User: The target is a bacterial ATPase.

Target sequence: MKIKNFFVLTGAMGGGKSAVLKHIRKNNFKCIDEPARQILKEQRRIKGKGVPEKDPELFCQLMLSRSVHLFQSNADYKDTVVFDRGIPDMIAYADLFGIDKNIYMNAAKVYSYNNIVFMFNGIEEIYTTDDERKMNYKAAEKFGFNVKEIYKELGYYVTDVPYMSEEERSSFIIETIEKII

Starting minibinder: MTEEEIAEKVYDIIAGDEDLKEKISIPALFMLSQEPDPEQQFIAIENNLEDNPEALKKAREKLKDLIEEYEKLIS

The predicted pose of the binder on its target:
Amino acid sequence: MKIKNFFVLTGAMGGGKSAVLKHIRKNNFKCIDEPARQILKEQRRIKGKGVPEKDPELFCQLMLSRSVHLFQSNADYKDTVVFDRGIPDMIAYADLFGIDKNIYMNAAKVYSYNNIVFMFNGIEEIYTTDDERKMNYKAAEKFGFNVKEIYKELGYYVTDVPYMSEEERSSFIIETIEKII
Amino acid sequence: MTEEEIAEKVYDIIAGDEDLKEKISIPALFMLSQEPDPEQQFIAIENNLEDNPEALKKAREKLKDLIEEYEKLIS
């Protein structure tokens, strides 16, 4: 099931995606937030086990179930839908937690977005003396690199979003989408 | 102080204590580092340390000022 008006924003954690998405939403595009934060809040509120610190496999399955629902429930929307991460990102989460990837790979093949995917790479920082922050930046960059390779292996065209202002980055994405549709 | 600044400091305190850090899984520590909401960080830390009363007490003591700062911010 391939939906050509579904576009994915993906990449490194902390790569500026959230700020750019706010600008895209202000331009009247339908935007779908990634399910991870909602699931974390829901599960922690009810003392559920579906969180990374308790049962990361259950957490990932809850994210997959929510992502498939969001994909299907928007399938009849006629205009552009912009997703804050896609189902293929779930393969990268499975890698992060060291869990079996099969169902996430199968879902990524069944539910397909537009071939053009927008990649937010990690922002290079000026050298810092804080070793813990430097280590976390490298981990966030590694996640983004894995996500990029996953989308390429699935046959997507990964388009790097240039390093520029949030408004300029949002304009780049909007203009690219408008040329495709 | 913004929520994101509080969250950054919460992570720095936990990750900067080798005894506490060792008691949190690497994937959970990574997710904690990326969490912008201090309330979610506090819950995650409690969950990670729930079976280790001494570590939990230590974490609560170290985070006390940031918890108070967060409570003022949202009041």

Reply: All structures and binding effects here are model predictions, not experimental findings.

User: The first trial is D12W+S25N+F30L. Binder D12 in helix 1 grazes target R133, loop residue S25 has no steady contact, and F30 in helix 3 rests on target M13, L96, A139 and A140. Does this help, hurt or do nothing?

Reply: It is predicted to help and becomes the incumbent. The pose shifts: W12 covers target M13, N136, Y137 and A140, N25 reaches E53, and L30 keeps all its partners but A139. The added packing may explain the gain, though no mutation is isolated.

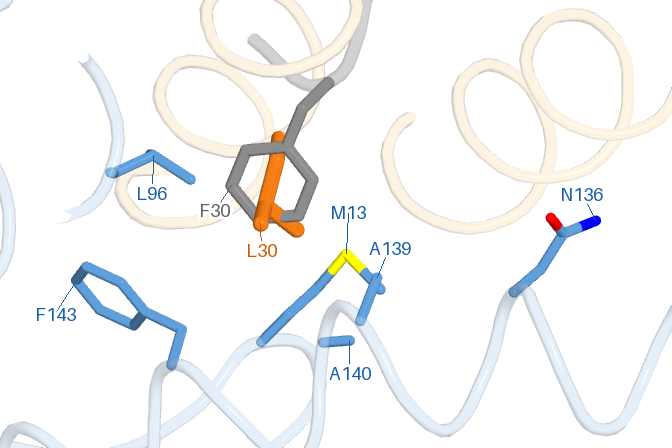
F30L near target M13, L96 and A140, with the old side chain gray, the new one orange and target residues blue. Throughout, dashed lines are the polar contacts of just the one model drawn; the text goes by what most predictions agree on, which may be fewer bonds.

User: Does L30F+P36G make a better binder? L30 touches target M13, L96 and A140, and the backbone of loop residue P36 hydrogen-bonds to target R37.

Reply: Yes, by prediction, and both mutations carry forward. F30 meets target L96, A139, A140 and F143, while G36 keeps the backbone bond. The ring may fill this hydrophobic patch better, or glycine may relax the loop.

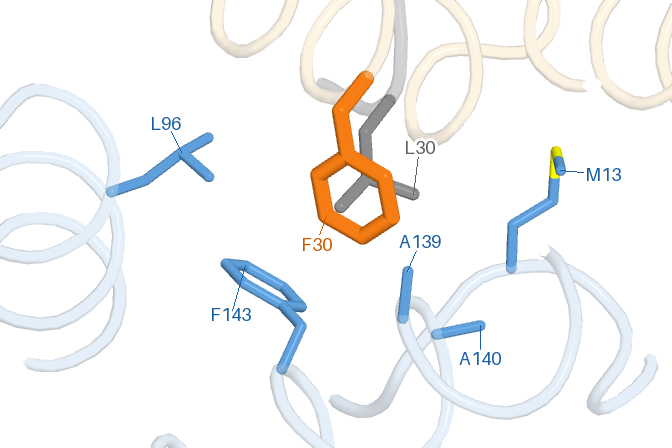
L30F among target L96, A139, A140 and F143.

User: Should N25D+L32F+D37E be avoided? N25 bonds to target P52's backbone and touches E53, L32 in helix 3 contacts target L40 and P52, and loop residue D37 skims target R37.

Reply: Yes, predicted binding drops. E37 forms a salt bridge with target R37, but F32 finds no new partner. D25 loses the hydrogen bond and puts negative charge beside target E53, a plausible cost.

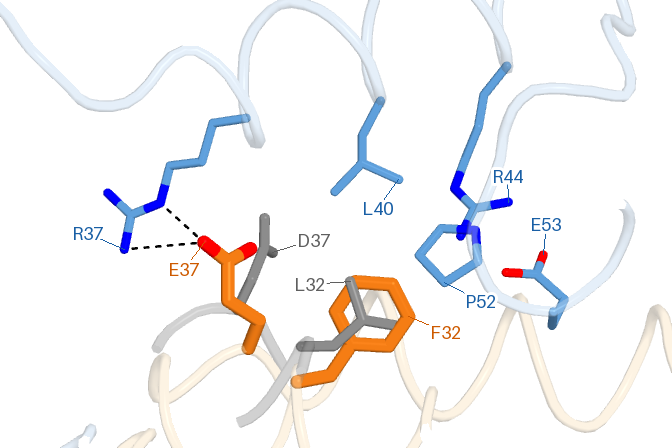
L32F and D37E near target R37, L40 and P52.

User: Should we expect improvement from F30W+Q34M? F30 occupies its hydrophobic patch, and Q34, also in helix 3, touches target M13 and bonds to its backbone.

Reply: No, expect a decline. W30 trades target A139 for M13, and M34 keeps its packing without the hydrogen bond. Either the bulkier ring or the missing bond could be responsible.

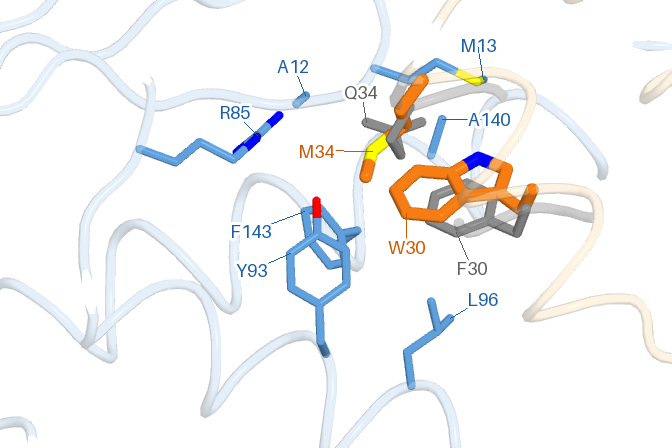
F30W and Q34M near target M13, L96 and F143.

User: Classify binding after W12D+M31F as increased, decreased or unchanged. W12 lies against target E132, R133 and N136, and M31 in helix 3 against F59, Y93 and F97.

Reply: Increased, in the prediction, making this the incumbent. F31 keeps those partners and adds target A36, M63 and L96, apparently filling an aromatic-lined pocket more fully. D12 touches target K134 and hydrogen-bonds to the backbone of M135 and N136. Both mutations may contribute.

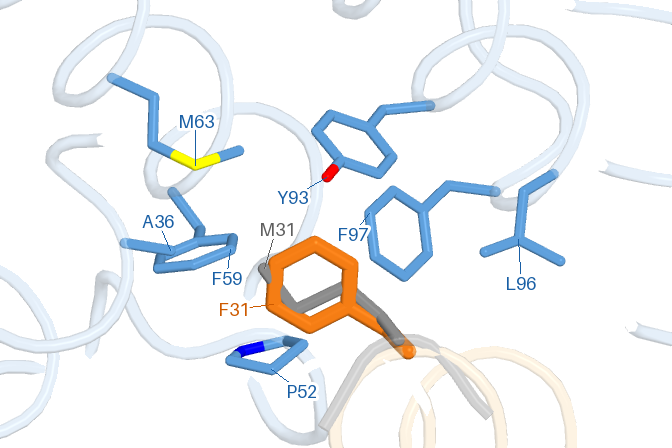
M31F among target A36, F59, M63, Y93, L96 and F97.

User: How would you rate E8K+Y11L+D12V? In helix 1, E8 contacts target M13 and N136, Y11 contacts M135 and N136, and D12 holds the target backbone there.

Reply: It is predicted to hurt. K8 moves to target Y127, L11 only brushes N136, and V12 touches E132 without those hydrogen bonds. Helix 1 probably loses its grip around target N136.

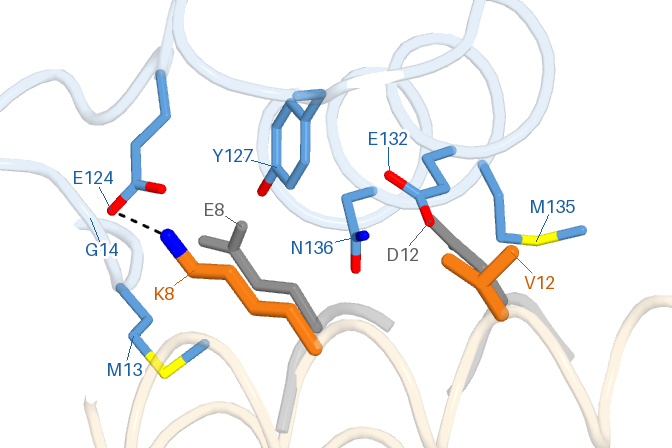
E8K and D12V near target Y127, E132 and N136.

User: Is the binder better with A15G+N47L+N48P? A15 in helix 1 touches target M135. In helix 4, N47 bonds to target E53 and touches K54, while N48 bonds to E53's backbone.

Reply: No, it is predicted to be far worse, and no reliable pose emerges. Leucine and proline lack asparagine's hydrogen-bonding amide, and proline and glycine may also destabilize their helices.

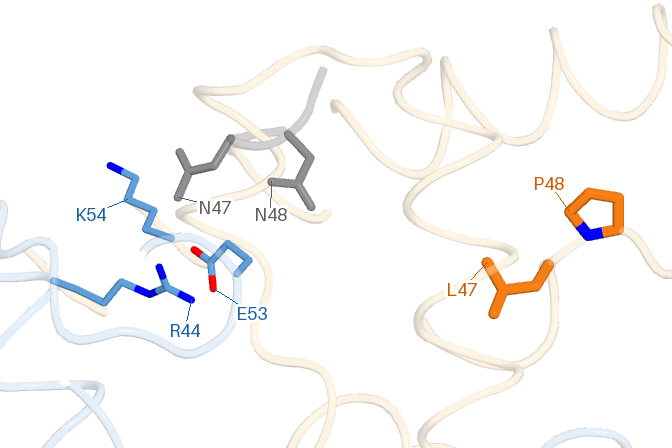
N47L and N48P overlaid on the incumbent's pose, near target E53 and K54.

User: Is Y11R+D12E+N25F one to avoid? Y11 and D12 engage target M135 and N136, and N25 rests on target E53.

Reply: Yes, predicted binding falls sharply, leaving the pose uncertain. Glutamate may be too long for aspartate's bonds, and phenylalanine may suit the charged target E53 poorly, but no contacts are available to check this.

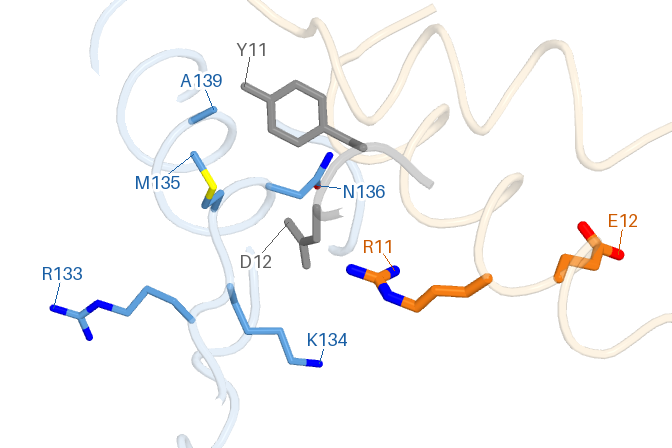
Y11R and D12E overlaid on the incumbent's pose, near target K134, M135 and N136.

User: Would D12Y+P27I+N48Q bring an improvement? D12 and N48 both bond to target backbone, and P27 in helix 3 leans on target L96 and F97.

Reply: No, expect a steep decline, with no dependable pose. Three contact sites change together, so the cause is unclear. Bulk at binder position 12 is not enough to explain it, since tryptophan was accommodated earlier.

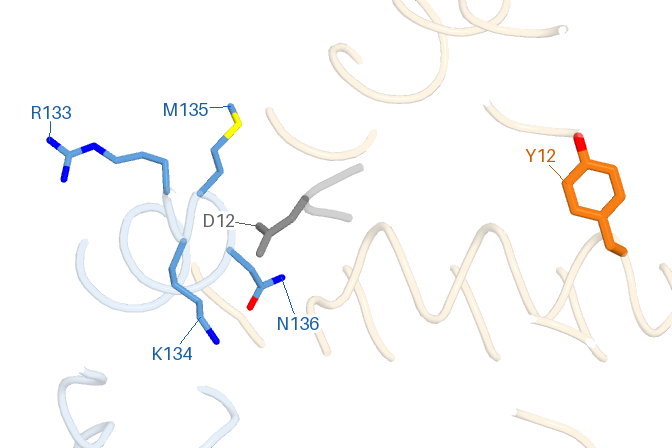
D12Y overlaid on the incumbent's pose, near target K134, M135 and N136.

User: How do you classify D12N+E22D+A28G? D12 bonds to target M135 and N136, E22 in helix 2 has no stable contact, and A28 in helix 3 sits on target P52 and E53.

Reply: Predicted binding is decreased. N12 bonds to the backbone of target E132 and N136, D22 stays uninvolved, and G28 only grazes P52 and F97. Losing alanine's methyl or aspartate's charge may matter.

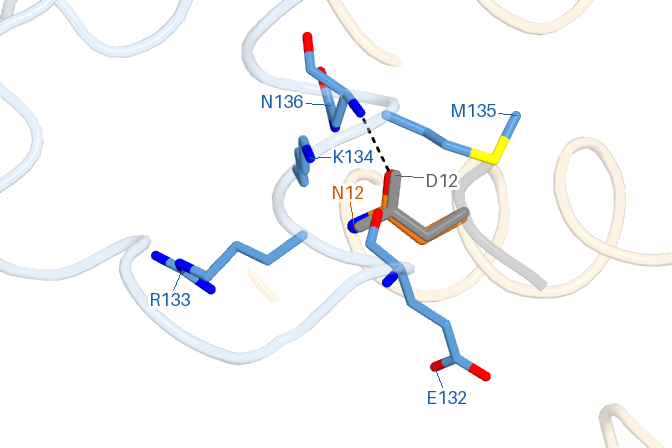
D12N near target E132, M135 and N136.

User: Does F30Y+F31L help, hurt or neither? F30 covers the patch around target F143, and F31 fills the pocket around Y93.

Reply: It is predicted to hurt badly. Y30 keeps its partners and adds target M13, but L31 loses A36, M63 and L96. Leucine probably underfills the pocket, and tyrosine's hydroxyl may fit poorly among nonpolar neighbors.

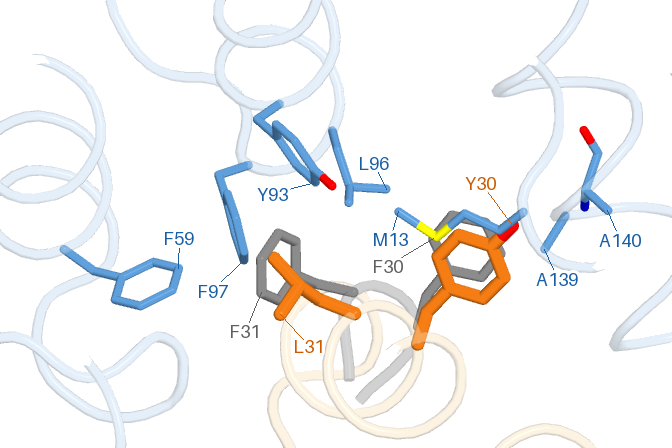
F30Y and F31L near target F59, Y93, L96 and F97.

User: Does D12L+Q34L+N47Q improve the binder? The old side chains hydrogen-bond to target M135 and N136, to M13, and to E53, respectively.

Reply: No, the prediction is worse. L12 touches target N136 and Y137, bonding only through its own backbone. L34 contacts target M13 and F143, and Q47 switches to R44. The new packing seemingly cannot replace the original hydrogen bonds.

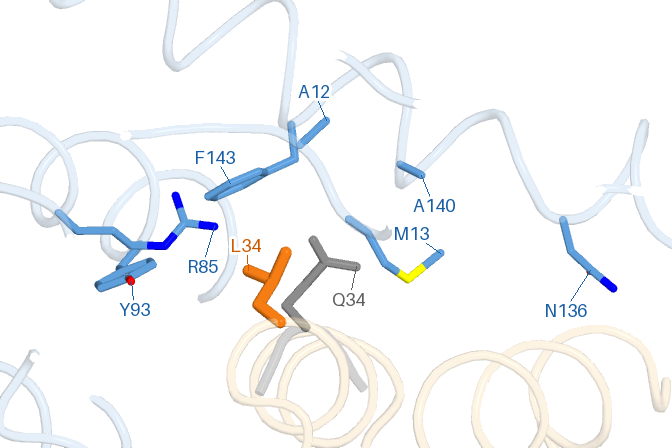
Q34L near target M13 and F143.

User: Should we steer clear of E8D+A44E? E8 touches target M13 and N136, and A44 in helix 4 lies against target E53.

Reply: Yes, predicted binding drops steeply and no trustworthy pose remains. E44 would likely crowd and repel target E53, while the shorter D8 may not reach its partners.

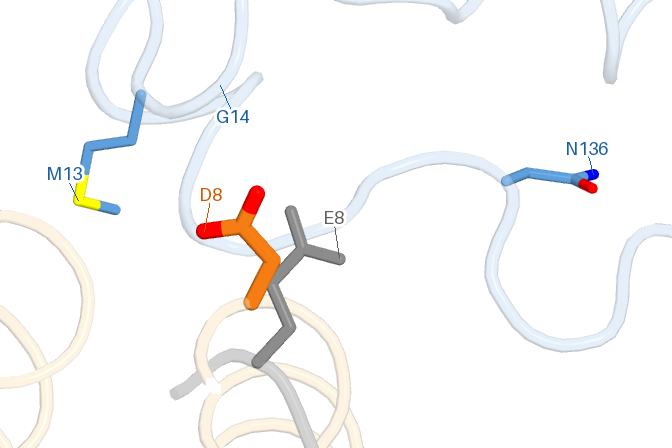
E8D near target M13, G14 and N136.

User: Can we expect a gain from A15K+F31L+A44G? The alanines touch target M135 and E53, respectively, and F31 sits in its pocket.

Reply: No, expect a large decline. K15 barely reaches target N136, G44 skims R44 and E53, and L31 again loses A36, M63 and L96. That repeated loss suggests the pocket prefers phenylalanine, though F31L is never tested alone.

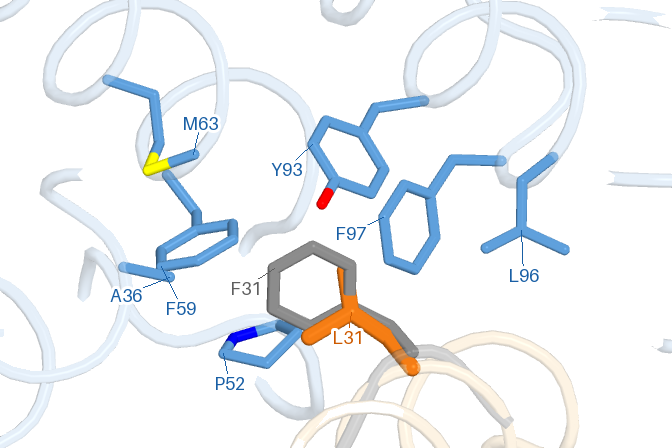
F31L among target A36, F59, M63, Y93, L96 and F97.

User: Is binding increased, decreased or unchanged with E4F+N48R? E4 in helix 1 brushes target M13, and N48 touches target E53 and bonds to its backbone.

Reply: Decreased, according to the prediction. F4 settles on target M13, while R48 touches E53 with neither the hydrogen bond nor a salt bridge. Losing that bond may outweigh the new packing.

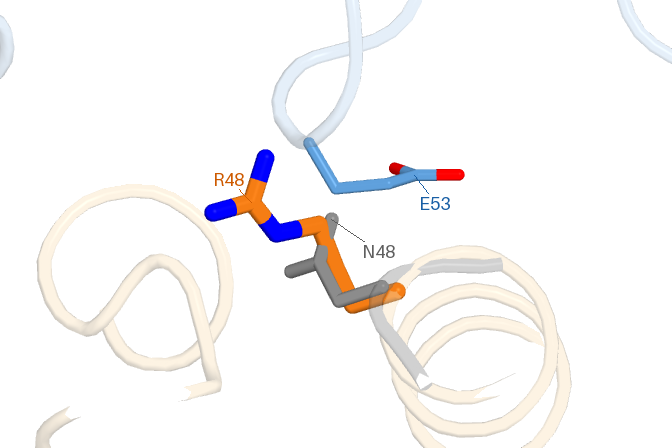
N48R beside target E53.

User: Which design is best overall, and what does this target want?

Reply: The best is the fifth trial's design, which differs from the start by S25N+M31F+P36G. It is predicted to bind far better, with a confidently modelled interface.

Final sequence: MTEEEIAEKVYDIIAGDEDLKEKINIPALFFLSQEGDPEQQFIAIENNLEDNPEALKKAREKLKDLIEEYEKLIS

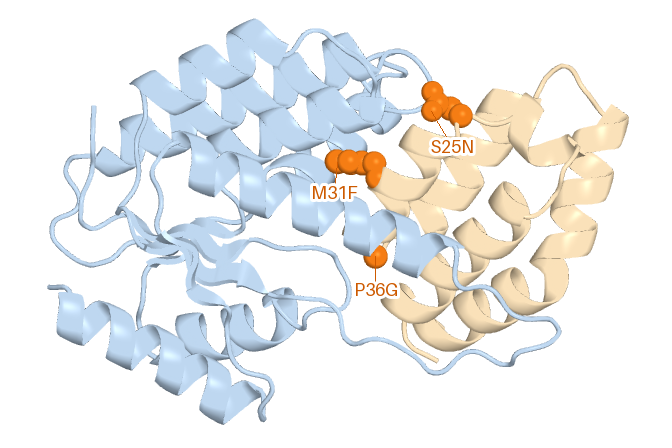
The final complex, with the target pale blue, the binder pale orange and side chains that differ from the start as orange spheres.

These preferences are inferred from grouped mutations. The predictions favor two phenylalanines in binder helix 3: F31 in the pocket lined by target F59, M63, Y93 and F97, and F30 against target L96, A139, A140 and F143.

Around that core, they favor precisely placed polar groups: binder D12 at the backbone of target M135 and N136, Q34 at the backbone of M13, and N47 and N48 at E53. Binder Y11 supports the first of these sites, N25 touches target E53, and small alanines suit positions 15, 28 and 44.

They disfavor leucine at binder position 31, tyrosine or tryptophan at 30, glycine or proline at helical contacts, acidic residues beside target E53, and trading these hydrogen bonds for hydrophobic packing.